# Varying an antibody against a pyridoxamine 5'-phosphate oxidase domain protein

The target is a pyridoxamine 5'-phosphate oxidase N-terminal domain-containing protein. The site combines its helical residues A12, K15, R99 and Q102 through L105 with strand residue L39 and loop residues K16, G106 and K107.

Target sequence: MSNPPLPEEAVAMLKKPNPAVIATLRSDGQPVSTATWYLWDDGRILINMDKGRKRLDHIRADPRVTLTVLDEDNWYTHVSIIGHVAELRDDTDLSGIDRLAQQYLGKEYPQRDRGRVSAWIEIDRWHGWGAHKDNSQPG

Starting antibody Fv: VH: EVTLKESGPALVKPTQTLTLTCTFSGFSLTTFGVSVGWIRQPPGKALEWLANIFWDDDKIYNPSLKNRLTISKDTSKNQVVLTMTNMDPVDTATYYCARFKGSRITVWGQGTMVTVSS VL: DIQMTQSPSSLSASVGDRVTITCLASEDIYNFLAWYQQKPGKAPKLLIYAADILQSGVPSRFSGSGSGTDYTLTISSLQPEDFATYYCQQDLRYPFTFGGGTKVEIK

Modelled complex:
């Protein structure tokens, strides 16, 4: 695992609509993971979730998260991120989810009648595989 | 390899309906997040986006042309069709189809020139 | 609609010069911006997306920068094959809109 900043080529990969998996911790320490959209946002990772999602409760109790991002064209190339949620903000006008939807769907998010929350993940450590391998922590 | 090719008439008369077909290969318009759209460019002028049709059959049109445009697809033939009614000489342009992944245009067709003249 | 104002409309420069083209959006577009190169009789070619990500196969003399409403395309050392018209385009919200173009002429 390496300290930020990430190299330019890793950032370039992260700016694509890649498949990603986020992991959070329950109060009993159990890791829980799920697929998610994300967006690179000026050195942080933006995610967005329904207000009723249990993941949000877990993040409020313990902000530590991991995000694994697989290159959309070659899943053997990927970046793993250890980070923490540093900011939570209500997405009242849905502009946060619409930024993610524009990248992944090419249109605004279809569900307009549910409350949502944006979360910004600060990157603490990272690790790359394939084209983004970092030799500071070989395998 | 991803390719798109536009076909249709090179010349139409004012008031006629233009029909353009985009035939593509190397991808499927059933894949999540994929769409095909049309962009035109009048001679010597800037590009203008016209319409997109999405993998889930959703459609979005440029509001300035909404009442004149219809976009449809036949995914079994790898084709997208654009129709534009009531053609006028100001609609003379090169018409491009293009593949989008999310909002990003990833591949352009070669374009087809359409002249609207009596 | 998001309006894209591109400047200059044309410029002349010598081979080896640094060329800078600017694009102003009428509102914040959050780096949802692409740059295209178009040569006469050809389709546009994507150079840069997401404001600063170089498209695969594009020479490293091209770079993008900016944020918010102000974006820049730079050619660090102009080459003869860089004669073209350059367009910016926002892809944040429909209708997608393009700048008016910048024609780059050598000498």
């Amino acid at each position: 695992m390496s300290n930020p900043p990430l190299p330019e080529e890793a950032v370039a990969m992260l700016k694509k609509p890649n498949p990603a998996v986020i992991a959070t911790l329950r109060s009993d320490g159990q890791p829980v993971s799920t697929a998610t959209w994300y967006l690179w946002d000026d050195g942080r990772i933006l995610i967005n979730m329904d207000k009723g999602r249990k993941r949000l409760d877990h993040i409020r109790a313990d902000p530590r998260v991991t995000l694994t991002v697989l290159d959309e064209d070659n899943w053997y190339t990927h970046v793993s991120i250890i980070g923490h949620v540093a900011e939570l903000r209500d997405d009242t006008d849905l502009s946060g989810i619409d930024r993610l939807a524009q990248q992944y769907l090419g249109k605004e998010y279809p569900q307009r009648d549910r409350g949502r929350v944006s979360a910004w993940i600060e990157i603490d450590r990272w690790h790359g595989w394939g084209a983004h391998k970092d030799n500071s922590q070989p395998g | 390899e991803v390719t798109l090719k536009e076909s249709g008439p090179a010349l139409v008369k004012p008031t006629q309906t233009l029909t353009l077909t985009c035939t593509f290969s190397g991808f499927s318009l059933t894949t999540f997040g994929v769409s095909v759209g049309w962009i035109r460019q009048p001679p010597g002028k800037a590009l203008e986006w016209l319409a997109n049709i999405f993998w889930d059959d959703d459609k979005i049109y440029n509001p300035s042309l909404k009442n004149r445009l219809t976009i449809s697809k036949d995914t079994s033939k790898n084709q997208v069709v654009l129709t534009m009614t009531n053609m006028d000489p100001v609609d003379t342009a090169t018409y491009y189809c293009a593949r989008f992944k999310g909002s990003r245009i990833t591949v352009w067709g070669q374009g087809t020139m359409v002249t609207v003249s009596s | 609609d998001i309006q894209m104002t591109q400047s200059p409309s044309s410029l002349s420069a010598s081979v080896g010069d640094r060329v800078t083209i600017t694009c102003l959006a009428s509102e914040d577009i959050y780096n949802f911006l692409a740059w295209y190169q178009q040569k006469p009789g050809k389709a546009p070619k994507l150079l840069i997306y997401a404001a600063d990500i170089l498209q695969s196969g594009v020479p490293s003399r091209f770079s993008g920068s900016g944020s918010g409403t102000d974006y820049t395309l730079t050619i660090s050392s102009l080459q003869p094959e860089d004669f073209a018209t350059y367009y910016c385009q926002q892809d944040l919200r429909y209708p997608f809109t393009f700048g008016g173009g910048t024609k780059v002429e050598i000498k």

Antibody residues are marked HC (heavy chain) or LC (light chain) and numbered sequentially along each chain. All complexes here are modeled, so every outcome is a prediction rather than a measurement. Each mutant is compared with the working design, the best so far.

## LC L92→H

LC L92, in CDR-L3, grazes target Q102. What does histidine do here? The change is predicted to be neutral and is not kept. The new residue hydrogen-bonds to target Q102, but through its backbone, which requires no particular side chain.

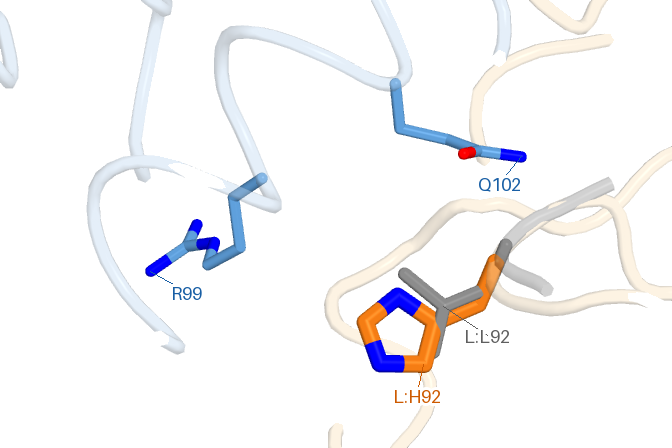
LC L92→H beside target R99 and Q102, with the old side chain gray, the new one orange and target residues blue. The close-ups each come from a single predicted structure, whose polar contacts are dashed; the text counts only contacts that most of the models share.

## HC S103→T

In CDR-H3, HC S103 rests against target Q102, and their backbones share a hydrogen bond. Does an extra methyl group matter? The mutant ranks far worse. It cannot be placed confidently on the target, so crowding by the branched threonine is only a guess.

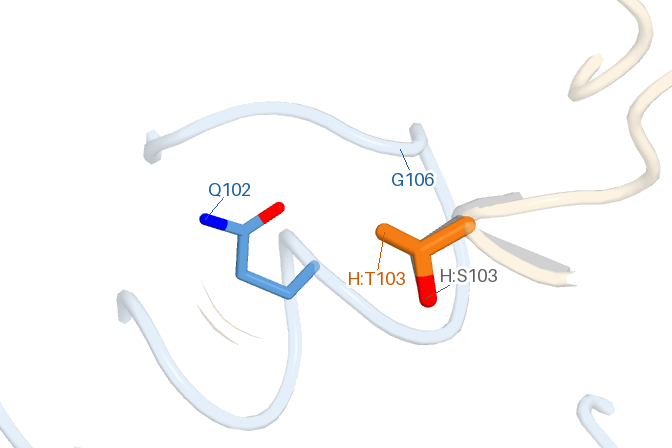
HC S103→T with target Q102 and G106.

## HC W55→I and LC Y49→A

HC W55, in CDR-H2, lies against target L105 and K107, while framework residue LC Y49 brushes target K16. What if both aromatics go? The pair is expected to hurt. No reliable complex emerges; lost packing is plausible, but neither change can be singled out.

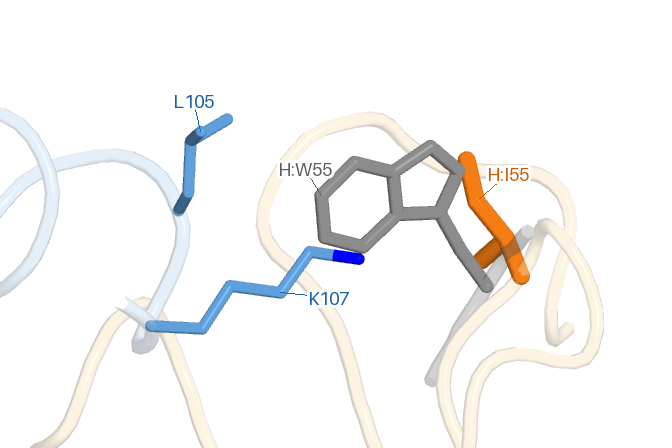
HC W55→I near target L105 and K107.

## LC F32→Q

The ring of LC F32, in CDR-L1, meets target R99 and Q102. How does glutamine compare? It ranks about the same, and phenylalanine stays. Glutamine only skims target Q103, but new hydrogen bonds from HC S103 to target Q102 may offset the lost contacts.

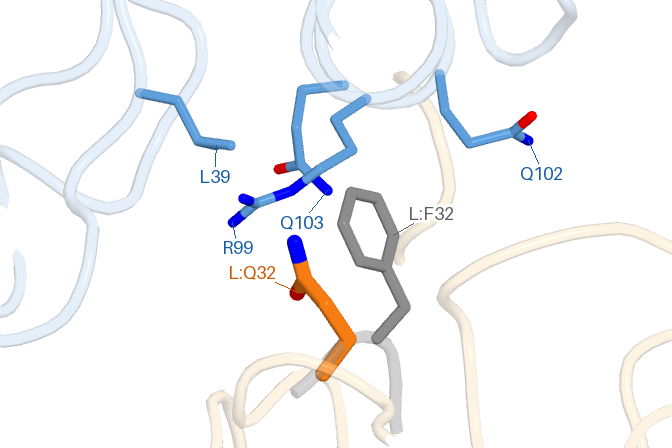
LC F32→Q among target L39, R99, Q102 and Q103.

## LC I53→V

LC I53, in CDR-L2, sits against target A12 and K15. What comes of trimming one carbon? The mutant is expected to be a much stronger binder and becomes the working design.

Valine touches the same two residues, while HC D58 gains packing against target K107. The smaller side chain may let the antibody settle against the helix, though the contacts hardly explain so large an effect.

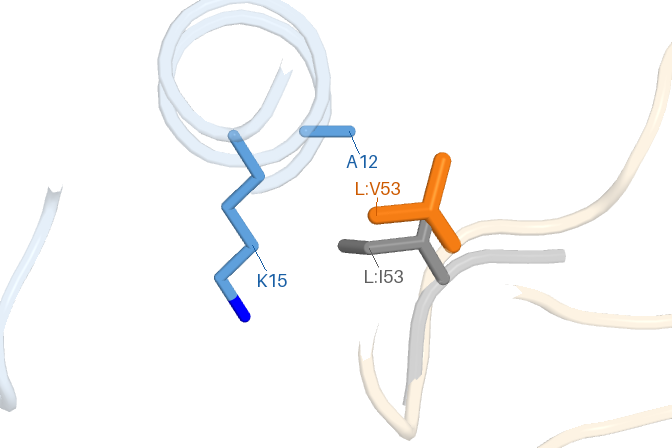
LC I53→V beside target A12 and K15.

## LC F32→L

LC F32 now contacts target L39, R99, Q102 and Q103. Can leucine stand in? The predicted effect is negative. Of those contacts, only target Q103 remains. Glutamine also gave up packing, yet was tolerated in the earlier design, so perhaps a polar side chain compensates on this largely polar patch in a way leucine cannot.

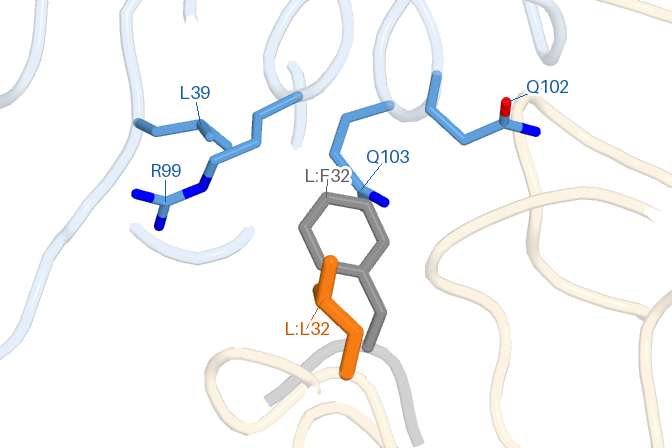
LC F32→L with target L39, R99, Q102 and Q103.

## HC G102→L and LC Y94→R

HC G102, in CDR-H3, lightly touches target Q102 through G106, and LC Y94, in CDR-L3, hydrogen-bonds to the target G106 backbone. How do added bulk and charge fare? Together they are predicted to be strongly deleterious.

Leucine reaches target P17, Y104 and L105, and arginine pairs with target E108. However, HC W55, S103 and R104 each lose a contact, suggesting that the new side chains disturb the surrounding fit.

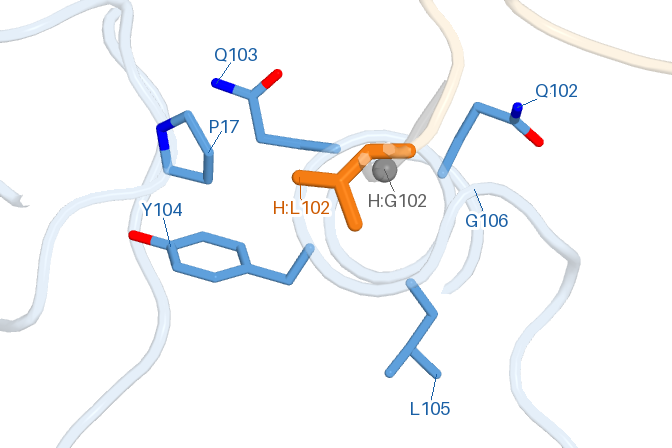
HC G102→L near target P17 and Q102 through G106.

## HC R104→V

HC R104, in CDR-H3, forms a salt bridge with target E72. What happens with a short, uncharged side chain? The change is expected to help and is carried forward.

Valine makes no lasting target contact, though the LC L92 backbone gains a hydrogen bond to target Q102. One reading is that the salt bridge does not repay the cost of immobilizing arginine and stripping away its water.

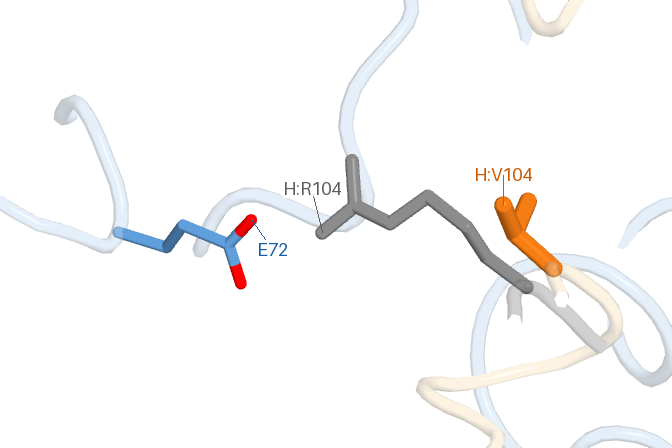
HC R104→V with target E72.

## HC W55→M

Can methionine take over from HC W55 against target L105 and K107? This mutant is expected to be a weaker binder. Methionine finds no stable contact, and HC D58 stops packing against target K107. The broad, rigid ring probably offers a surface that a flexible chain cannot.

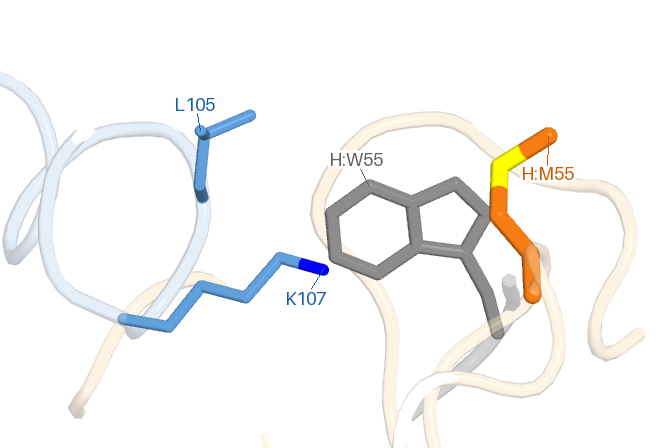
HC W55→M beside target L105 and K107.

## HC D58→Y

HC D58, in CDR-H2, both presses against target K107 and forms a salt bridge with it. How does tyrosine do? It ranks worse. Packing survives but the salt bridge goes, which suggests that negative charge matters beside this lysine.

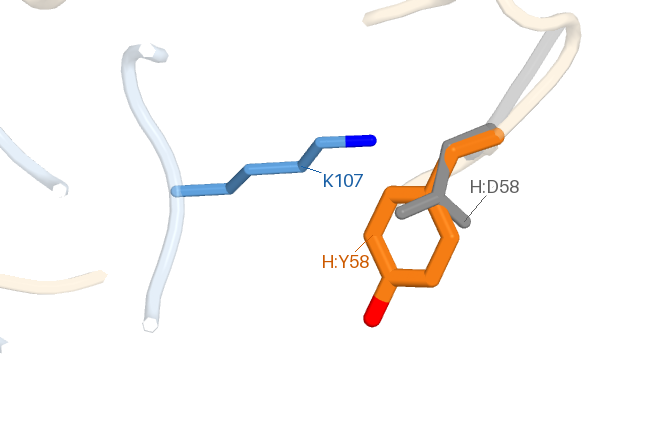
HC D58→Y next to target K107.

## LC N31→D and LC F96→T

LC N31, in CDR-L1, has no consistent target partner, and LC F96, in CDR-L3, just reaches target Q102. What does changing both bring? The predicted effect is positive, and both join the working design.

Aspartate forms a salt bridge with target K15, which also gains a hydrogen bond from the LC A50 backbone. Threonine makes no persistent contact. The charge pair is an appealing explanation, but neither change is tested alone.

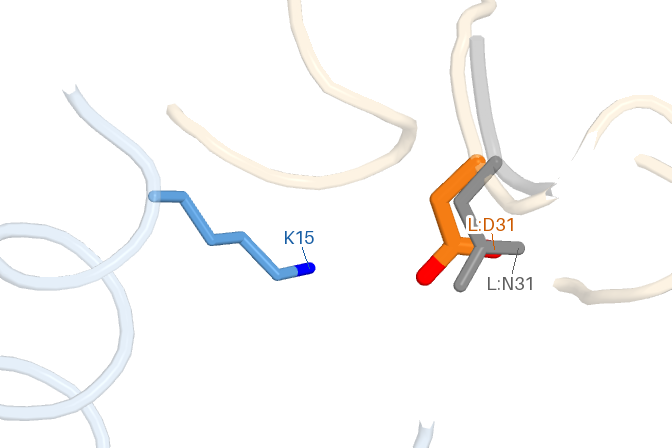
LC N31→D with target K15.

## LC D31→G and LC L92→N

LC D31 now pairs with target K15, while LC L92 brushes target R99 and Q102. What if they become glycine and asparagine? The combination is expected to hurt. The salt bridge disappears, asparagine only grazes target Q102, and LC F32 leaves target L39. This fits a useful role for the aspartate without isolating it.

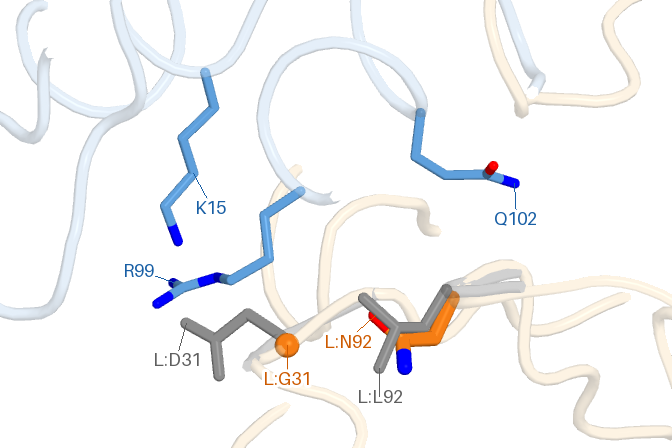
LC D31→G and LC L92→N with target K15, R99 and Q102.

## HC G102→A

HC G102 skirts target Q102 through G106. Is there room for a methyl group? Alanine is predicted to be neutral, so glycine stays. New packing against target Y104 may be balanced by the lost backbone hydrogen bond between HC S103 and target Q102.

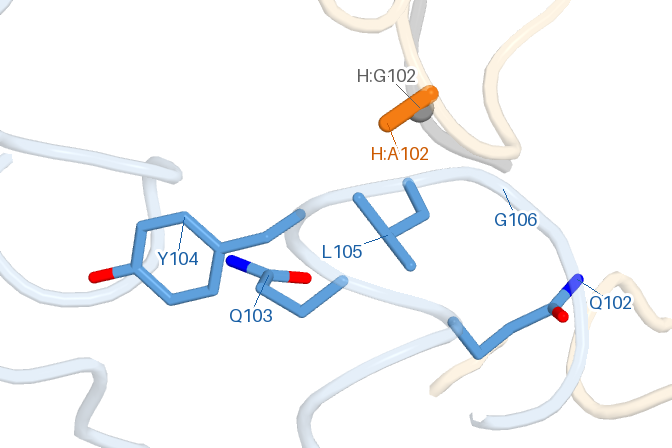
HC G102→A along target Q102 through G106.

## HC F32→L

HC F32, in CDR-H1, leans on target L105. Does that contact need a ring? The ranking hardly moves, and the working design is unchanged. Leucine meets the same residue, so a nonpolar side chain of this size seems sufficient.

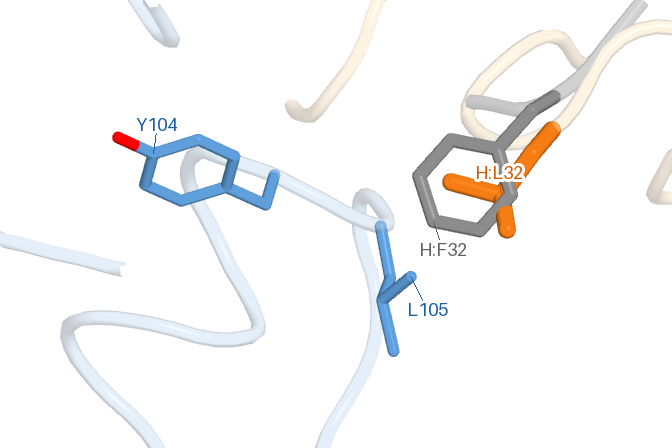
HC F32→L near target Y104 and L105.

## HC F54→D and LC V53→F

HC F54, in CDR-H2, covers target G106 and K107, and LC V53 touches target A12 and K15. What follows from removing one ring and adding another? The mutant is expected to be a far weaker binder, and its placement is uncertain. Lost packing on the target loop, crowding at the helix, or both could be responsible.

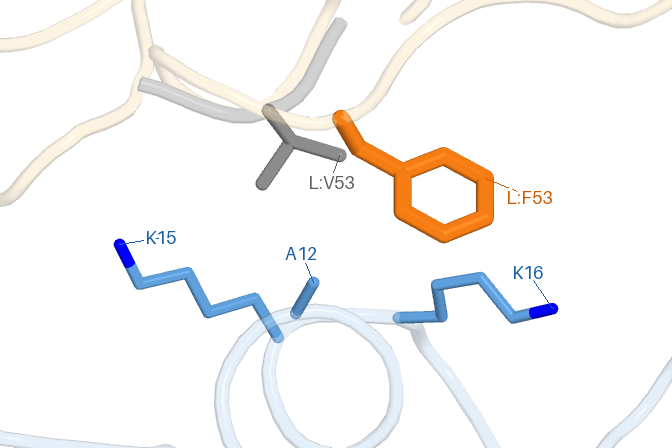
LC V53→F beside target A12, K15 and K16.

## LC D52→T and LC D91→W

LC D52, in CDR-L2, forms a salt bridge with target K15, and the backbone of LC D91, in CDR-L3, hydrogen-bonds to target Q102. Are these acids needed? Their joint replacement is predicted to be neutral and is not kept.

Threonine hydrogen-bonds to target K15, while tryptophan only skims target Q102 and Q103. Added hydrogen bonds from HC S103 to target Q102 may help even things out.

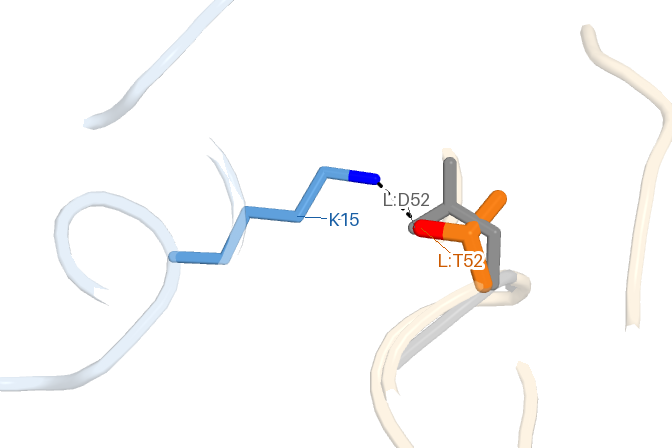
LC D52→T with target K15.

## LC Y30→E and LC D91→Y

LC Y30, in CDR-L1, rests on target R99, and LC D91 has its backbone bond to target Q102. How do glutamate and tyrosine compare? The pair ranks worse.

Both contacts persist, and glutamate adds a salt bridge to target R99. But target K15 loses its bonds to LC D31 and A50, so a local gain may come at a greater cost nearby.

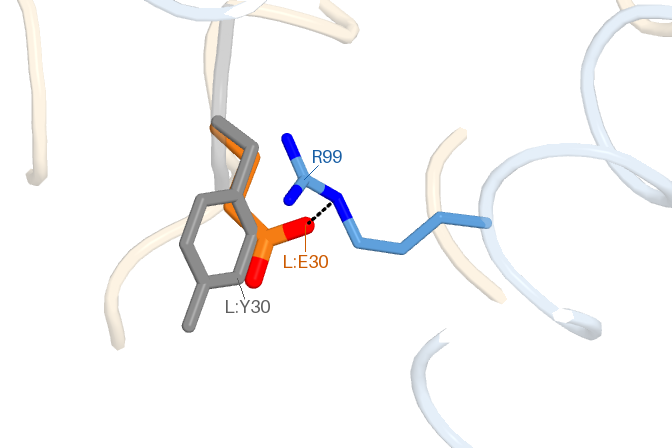
LC Y30→E next to target R99.

## LC N31→D, I53→V and F96→T with HC R104→V

The working design with these four changes is the best overall, and is expected to be a much stronger binder than the start.

Final sequence: VH: EVTLKESGPALVKPTQTLTLTCTFSGFSLTTFGVSVGWIRQPPGKALEWLANIFWDDDKIYNPSLKNRLTISKDTSKNQVVLTMTNMDPVDTATYYCARFKGSVITVWGQGTMVTVSS VL: DIQMTQSPSSLSASVGDRVTITCLASEDIYDFLAWYQQKPGKAPKLLIYAADVLQSGVPSRFSGSGSGTDYTLTISSLQPEDFATYYCQQDLRYPTTFGGGTKVEIK

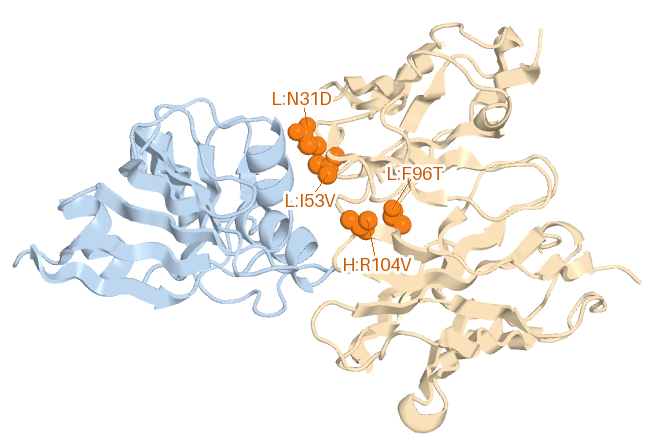
The final complex, with the target pale blue, the antibody pale orange and the changed side chains as orange spheres.

## What this target wants

Around target L105 to K107, the predictions favor aromatic surface beside negative charge: HC F54 and W55 provide packing, while HC D56 and D58 pair with the lysine. Single changes support HC W55 and D58 most directly. HC F32 can also be leucine.

At target A12 and K15, they favor a compact valine at LC 53 with acidic or polar neighbors at LC 31 and 52. Along target R99 to Q103, the best model uses rings at LC Y30 and F32 and the small HC S103, with glycine or alanine tolerated at HC 102.

The predictions argue against threonine at HC 103, leucine at LC 32, and the paired changes that put bulk at HC 102 or LC 53. Nor do they reward every salt bridge: at HC 104, a valine with no steady partner outranks an arginine that has one.